# A minibinder against a Saprospiraceae four-helix bundle

An arginine stood out from one helix of the target, offering a charged tip for hydrogen bonds and a long stem for nonpolar contact, with exposed leucines close by. The target was a four-helix bundle protein from a Saprospiraceae bacterium, and the binder an 88-residue minibinder. All structures and effects described here came from prediction, and none was confirmed by experiment.

Target sequence: MFDFEKLELYQLIKISNNKVLKYILTNSIPDKHLSNELRNSTLSIQLNLAEGTGRFLASEKKHFFTTARSSVFACVAILDILRGQDFIDSNTYSEFYNSYEQISKMLLGMYRNIKEE

Starting binder: MSSSNKKFSEEYADAMIDILNLIALYALGRKSAESTLSEVRAVVSKFNSEEKEHFRDYIEDFSKGVKSKRMRNLFSRVIEVIEEALRQ

The two are predicted to dock like this:
């Protein structure tokens, strides 16, 4: 059973990733490599959080949550590049940015709350 | 001069997202490998050949960076499900 905060963070990642993935898949984004890296970054956030919550060792949790947070930065960086190339409009970018900024802050909070043994 | 990525239907996008969420439930420890793969197989069977190839390529590409042996094993089996479906 998850703590309520862990469930809230997981659902926010899931919702945010679903929106980005659906946008990528249903729109013509010319740069295949950026599109692939964006898809990989979103999945990395979700799976690393999921695996980290299932680990007992603090060192393993720290690794997974750090990797998840790094993937958030990569995701936003790629979205920013796509905005600069006019493939994502500023309103769409702002929606994604705000969601991932919140996710980043919550991941940092989870990292800081890891109990040491 | 084709410079754009392939555009996919909303139906495929929703189904692909459903599979990724099933994989995440496995990663959380909330779903067994057998149950996950059974549901993945059911969804993949509805993809056309192009969608199957796209999804296989995505999972193959993502799995190259996965460190967790447990998750690598699951991704290998997901790829097998997709390849099996492509032979039909």
């Amino acid at each position: 059973m998850f703590d309520f905060e862990k469930l809230e963070l997981y659902q926010l990642i899931k919702i945010s990733n679903n929106k980005v993935l659906k946008y990528i898949l249903t729109n013509s984004i010319p740069d295949k490599h950026l599109s692939n890296e964006l898809r990989n970054s979103t999945l990395s956030i979700q799976l690393n959080l999921a695996e980290g919550t299932g680990r007992f060792l603090a060192s393993e949790k720290k690794h997974f949550f750090t990797t998840a947070r790094s993937s958030v930065f990569a995701c936003v960086a790629i979205l920013d590049i796509l905005r600069g190339q006019d493939f994502i409009d500023s309103n769409t970018y702002s929606e994604f940015y705000n969601s991932y900024e919140q996710i980043s802050k919550m991941l940092l909070g989870m990292y800081r709350n890891i109990k040491e043994e | 001069m084709s410079s754009s990525n392939k555009k996919f239907s909303e139906e495929y996008a929703d189904a692909m997202i459903d599979i990724l969420n099933l994989i995440a439930l496995y990663a959380l420890g909330r779903k067994s490998a057998e149950s996950t793969l059974s549901e993945v197989r059911a969804v993949v069977s509805k993809f056309n050949s192009e969608e199957k190839e796209h999804f296989r390529d995505y999972i193959e590409d993502f799995s190259k960076g996965v460190k967790s042996k447990r998750m690598r094993n699951l991704f290998s089996r997901v790829i097998e499900v997709i390849e099996e479906a492509l032979r039909q």

The binder's first helix lay along target L21, K22 and L25 and reached Y10. Its third helix faced that arginine, R39, and its fourth met target L47 and E51. Each variant was compared with its parent, the best design up to that point.

## The loops and the edges of the interface

Under N5F/L20F/K67T, predicted binding was far worse. Binder F5 only grazed target P30, F20 met target L43 as the leucine had, and T67 gave up the lysine's contact with target H63. A ring at position 20 may have been too bulky, but the contacts did not single out a cause.

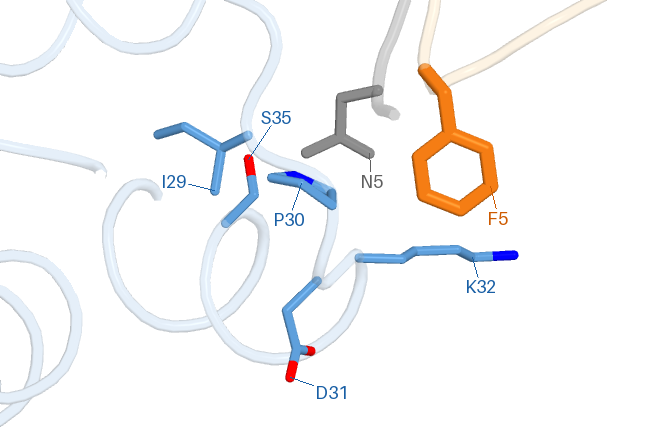
N5F near target I29, P30, K32 and S35, with the old side chain gray, the new one orange and target residues blue. Each close-up shows one of several predicted models, with close polar atoms joined by dashes; the description keeps to bonds found in a majority of the models.

Edited by F8D/D61G, the binder was expected to bind far less strongly, and it could not be placed reliably on the target. In the parent, F8 had rested against target L25 and hydrogen-bonded to it through the backbone, while D61 bonded to target N40. Aspartate is a poor partner for leucine and glycine destabilizes helices, so either mutation could have hurt.

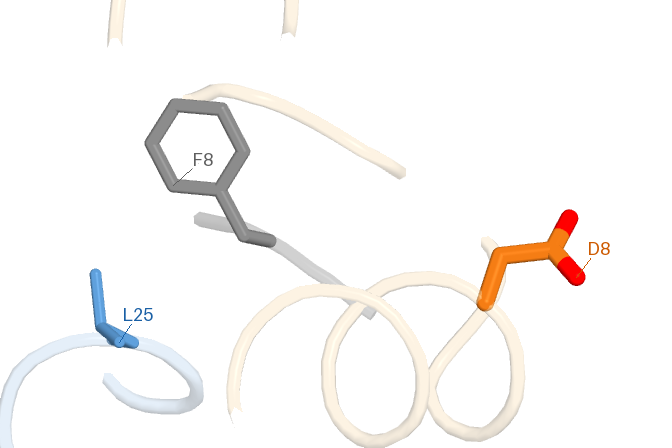
F8D beside target L25, with the variant laid onto the parent's pose.

The L28F/K67Y mutant was predicted to bind about as avidly as the parent. Binder F28 kept the leucine's contacts with target Y10 and A50 and reached T53, while Y67 only brushed target H63. This end of the site apparently had room for a ring without rewarding it.

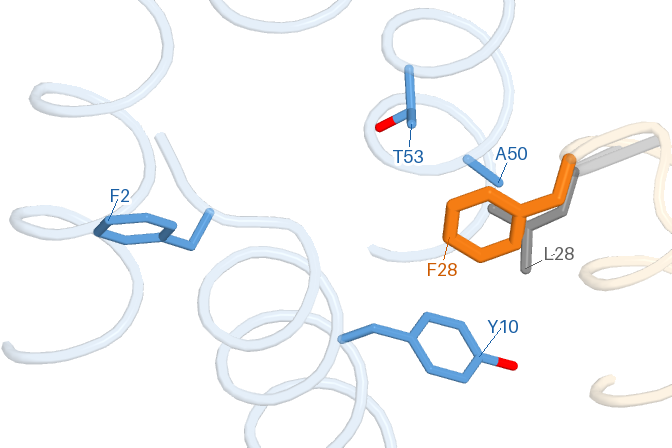
L28F among target F2, Y10, A50 and T53.

Under G29R/R30A, modelled binding was better, and this variant became the parent. Neither position had touched the target consistently. The new R29 lay near target R55, a potentially repulsive pairing, and binder E10 lost touch with target T26. The contacts did not explain the gain.

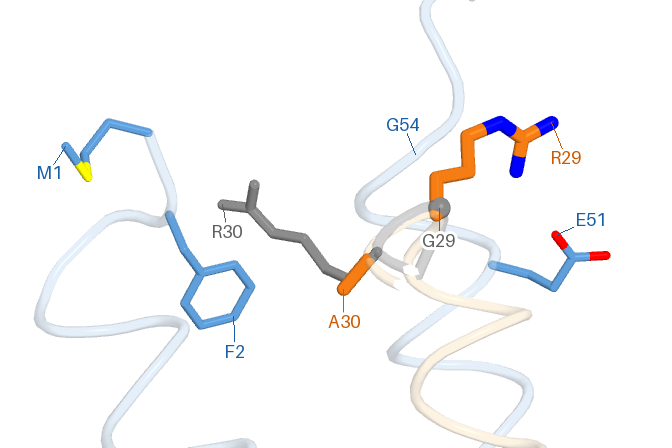
G29R/R30A near target M1, F2, E51 and G54.

## The central helix and the N-terminal tail

With D14E/F62D, the binder was predicted to bind far less strongly. Binder E14 preserved the salt bridge to target K22. Binder F62, however, had covered target N40, L43, S44 and L47, and D62 paired with R39 instead. The pose shifted, and binder F8 let go of target L25. A salt bridge was probably poor compensation for uncovering the leucines.

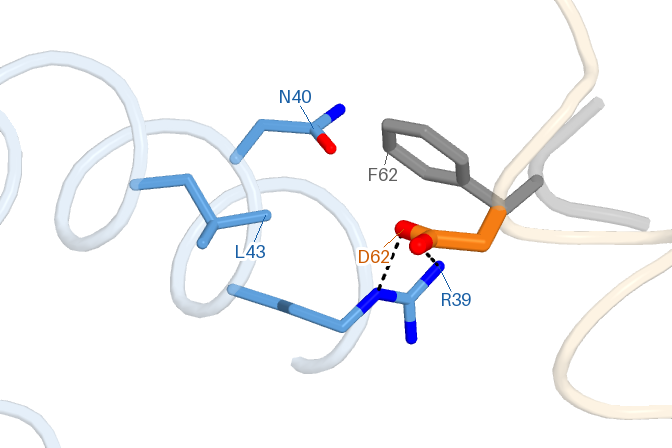
F62D with target R39, N40 and L43, the old binder laid onto the new pose.

The S4G/N5Q/Y58F mutant was expected to bind more avidly and was carried forward. Where N5 had hardly reached the target, Q5 hydrogen-bonded to target S35 and R39 and paired backbones with I29. Binder S3 made a backbone bond to target K32, perhaps helped by the flexible G4. Binder F58 lost the tyrosine's bond to the backbone of target R39 but stayed against that residue and added L43. Tail and ring may both have contributed.

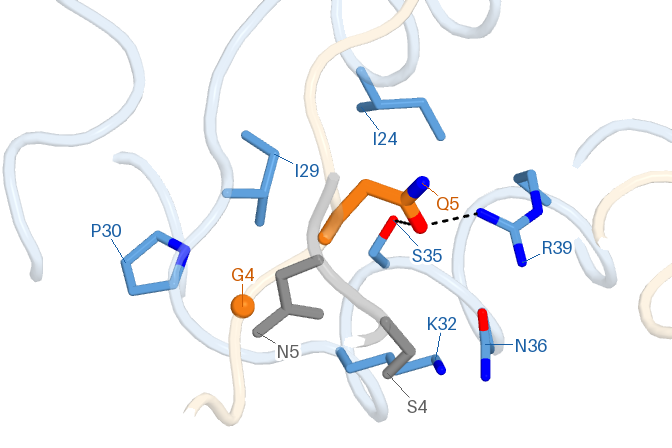
N5Q and S4G beside target I29, P30, K32, S35 and R39.

Under G4Y/R70Y, predicted binding was essentially unaffected, and the parent stayed. Binder Y4 skimmed the target loop around P30 much as glycine had. Position 70 lost its salt bridge to target E51, and binder Q5 its bond to R39, suggesting that neither interaction was essential.

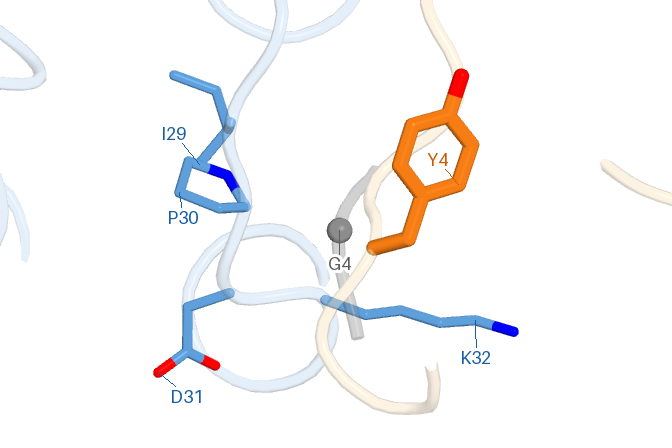
G4Y beside target I29, P30, D31 and K32.

Edited by M16Y/L25E, the binder was predicted to bind more strongly, making this the new parent. Binder Y16 retained the methionine's contact with target L25 and also lay against R39 and hydrogen-bonded to it. Tyrosine suits such a spot, with a ring for the leucine and a hydroxyl for the arginine. Elsewhere, binder N21 gained a bond to target N18, and D61 to target N36. Binder E25 stayed at the fringe of target Y10, so Y16 was the likelier contributor, though it was never tried alone.

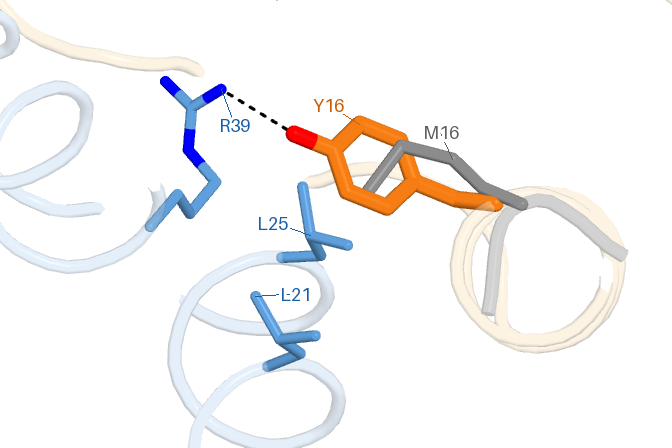
M16Y with target L21, L25 and R39.

The G4S/Q5N mutant was expected to bind much as the parent did and was not kept. The shorter N5 lost the bonds to target I24, S35 and R39 but still bonded to the backbone of I29, while S4 merely grazed target P30. The tail seemed to tolerate a looser hold.

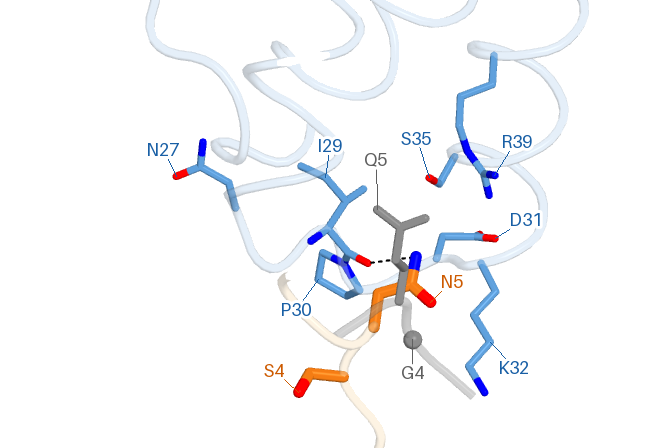
Q5N and G4S near target I29, P30, K32, S35 and R39.

Under E25Q/S68Y, modelled binding was about the same, and the parent remained. Binder Q25 was as marginal to target Y10 as the glutamate had been. Binder Y68 exchanged the serine's hydrogen bond to target E51 for contact with E51 and F64, apparently an even trade.

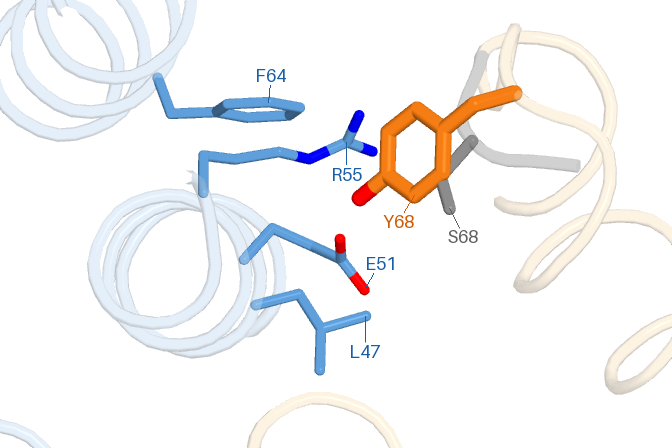
S68Y among target L47, E51, R55 and F64.

## Around target R39 and Q46

With S3N/A24Q/F58I, the binder was predicted to bind far less strongly. Binder N3 lost the backbone bond to target K32, and Q24 bonded to target Q46 but left Y10. Binder I58 touched only R39, where the ring had also reached target N40 and L43. Binder Y16 lost its bond to R39 too. Crowding at 24 and reduced coverage at 58 were both plausible causes.

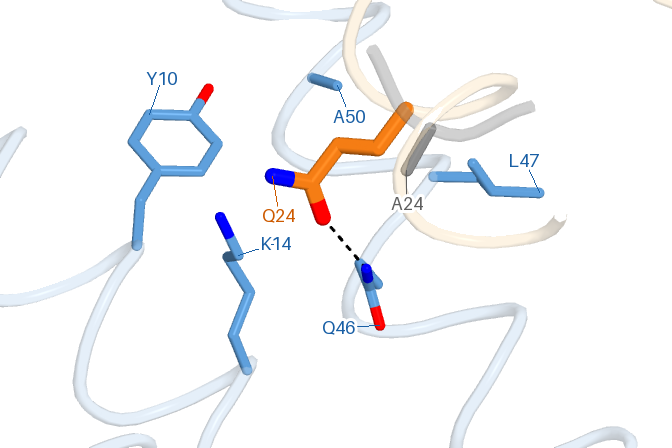
A24Q among target Y10, K14, Q46, L47 and A50.

The K7Y/F58S mutant was expected to bind less avidly than the parent. Binder Y7 met target T26 and N27 just as the lysine had. Binder S58 hydrogen-bonded to target R39 but abandoned N40 and L43, and Y16 came away from R39. A new salt bridge from binder D61 to that arginine apparently did not make up for the missing ring.

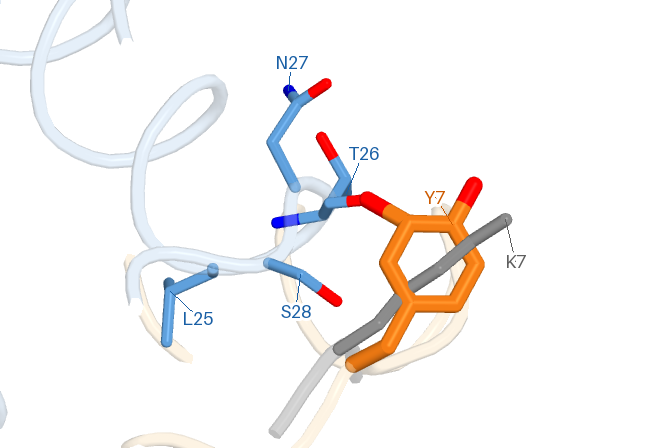
K7Y beside target L25, T26, N27 and S28.

Under E10Q/F58S, predicted binding was worse. Binder Q10 replaced the salt bridge to target K22 with a hydrogen bond, and S58 scarcely reached target R39. Two setbacks sharing F58S pointed toward the lost ring, although the neutralized glutamate may have contributed here.

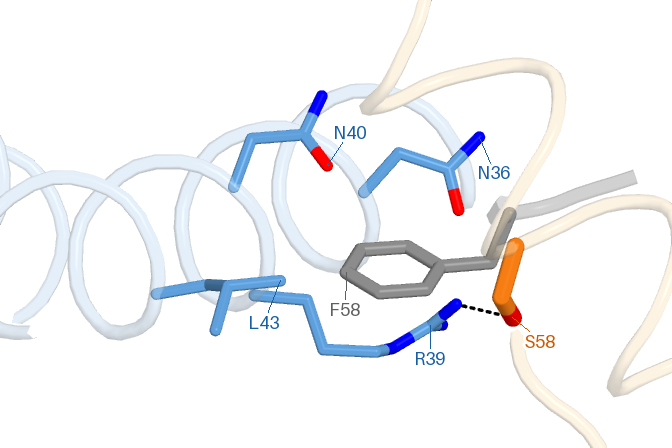
F58S facing target N36, R39, N40 and L43.

Edited by I17Y/N21L/F58H, the binder was expected to bind far less strongly. Binder Y17 left target K22 and extended toward K14 and N17, while binder L21 could not make the asparagine's bonds to target N18 and Q46. Binder H58 bonded to target N40 but lost L43. The blame could not be divided, though every replacement of F58 had given up that leucine.

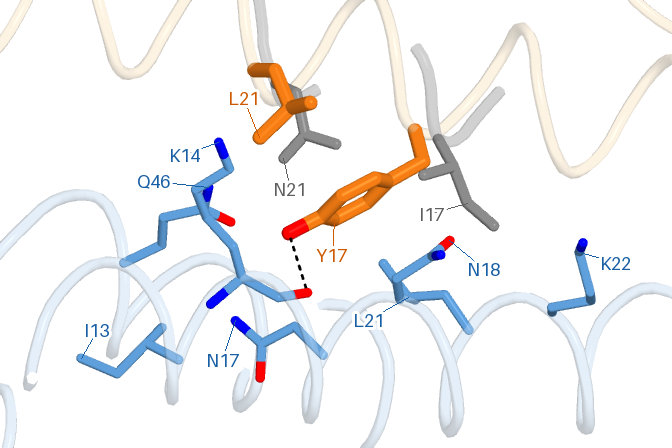
I17Y and N21L among target K14, N17, N18, L21, K22 and Q46.

## Near target Y10 and P30

The M1Q/A24G mutant was predicted to bind about as avidly as the parent and was set aside. Position 1 lost only a faint contact with target P30. Binder G24 sat loosely over target Y10 and Q46, where the alanine had been in firm contact, so the methyl group seemed dispensable.

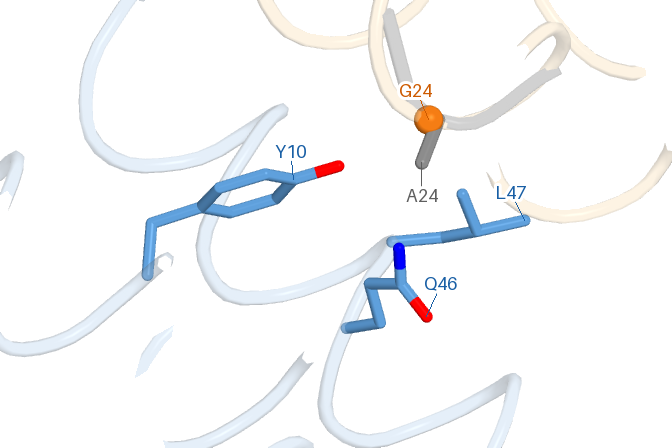
A24G facing target Y10, Q46 and L47.

Under A24G/H54V, modelled binding was little changed, leaving the parent in place. Binder G24 again made only light contact, and V54 lost the histidine's slight touch on target L25 and R39. Position 24 had now tolerated shrinking twice.

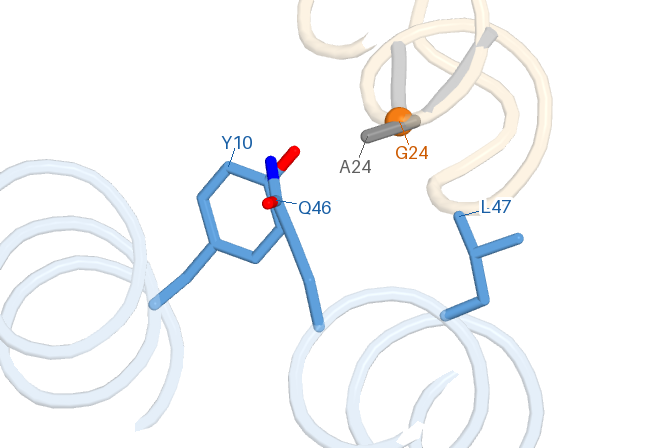
A24G with target Y10, Q46 and L47.

With M1L/G4A/R70W, the binder was expected to bind about as strongly, and these mutations were not kept. Binder L1 made no lasting contact, A4 settled against target P30, and W70 hydrogen-bonded to target E51 in place of the salt bridge. Both edges again looked permissive.

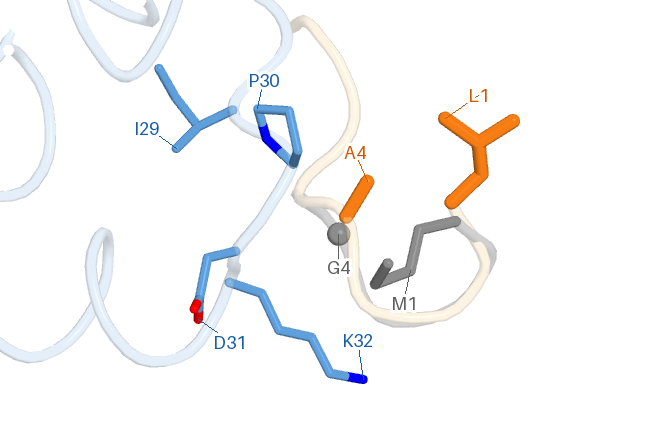
G4A and M1L near target I29, P30, D31 and K32.

## The whole interface

The best design was the one reached with M16Y/L25E, which also carried G29R/R30A and S4G/N5Q/Y58F. It was predicted to bind far better than the starting binder, with a confidently modelled interface.

Final binder: MSSGQKKFSEEYADAYIDILNLIAEYALRAKSAESTLSEVRAVVSKFNSEEKEHFRDFIEDFSKGVKSKRMRNLFSRVIEVIEEALRQ

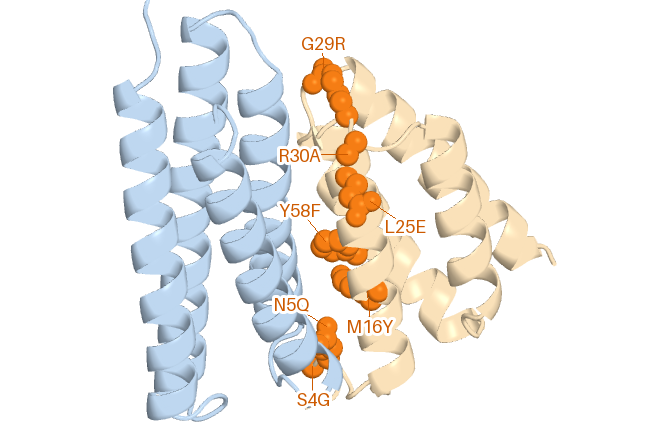
The final complex, with the target pale blue, the binder pale orange and side chains that differ from the start shown as orange spheres.

Since mutations always came in groups, the preferences of individual positions remained inferences. The predictions favored covering the target's exposed leucines with nonpolar side chains: binder F58, F62 and L20 over L43, F62, I23 and F75 over L47, and F8 and Y16 over L25. Target R39 seemed best served by rings alongside it, with Y16 also supplying a hydroxyl.

Around this core, the favored design placed acidic E10 and D14 against target K22, I17 against target L21, an amide at 21 for target N18 and Q46, and a small residue at 24. An amide at 5 held the target's loop at I29. Binder positions 1, 4, 25, 28, 68 and 70 accepted substitutions with little predicted effect.

The predictions argued against aspartate at 8 or 62, against trading F58 for a smaller or more polar residue, and, less certainly, against added bulk at 17, 20 or 24. New hydrogen bonds and salt bridges did not rescue variants that gave up contact with target L43.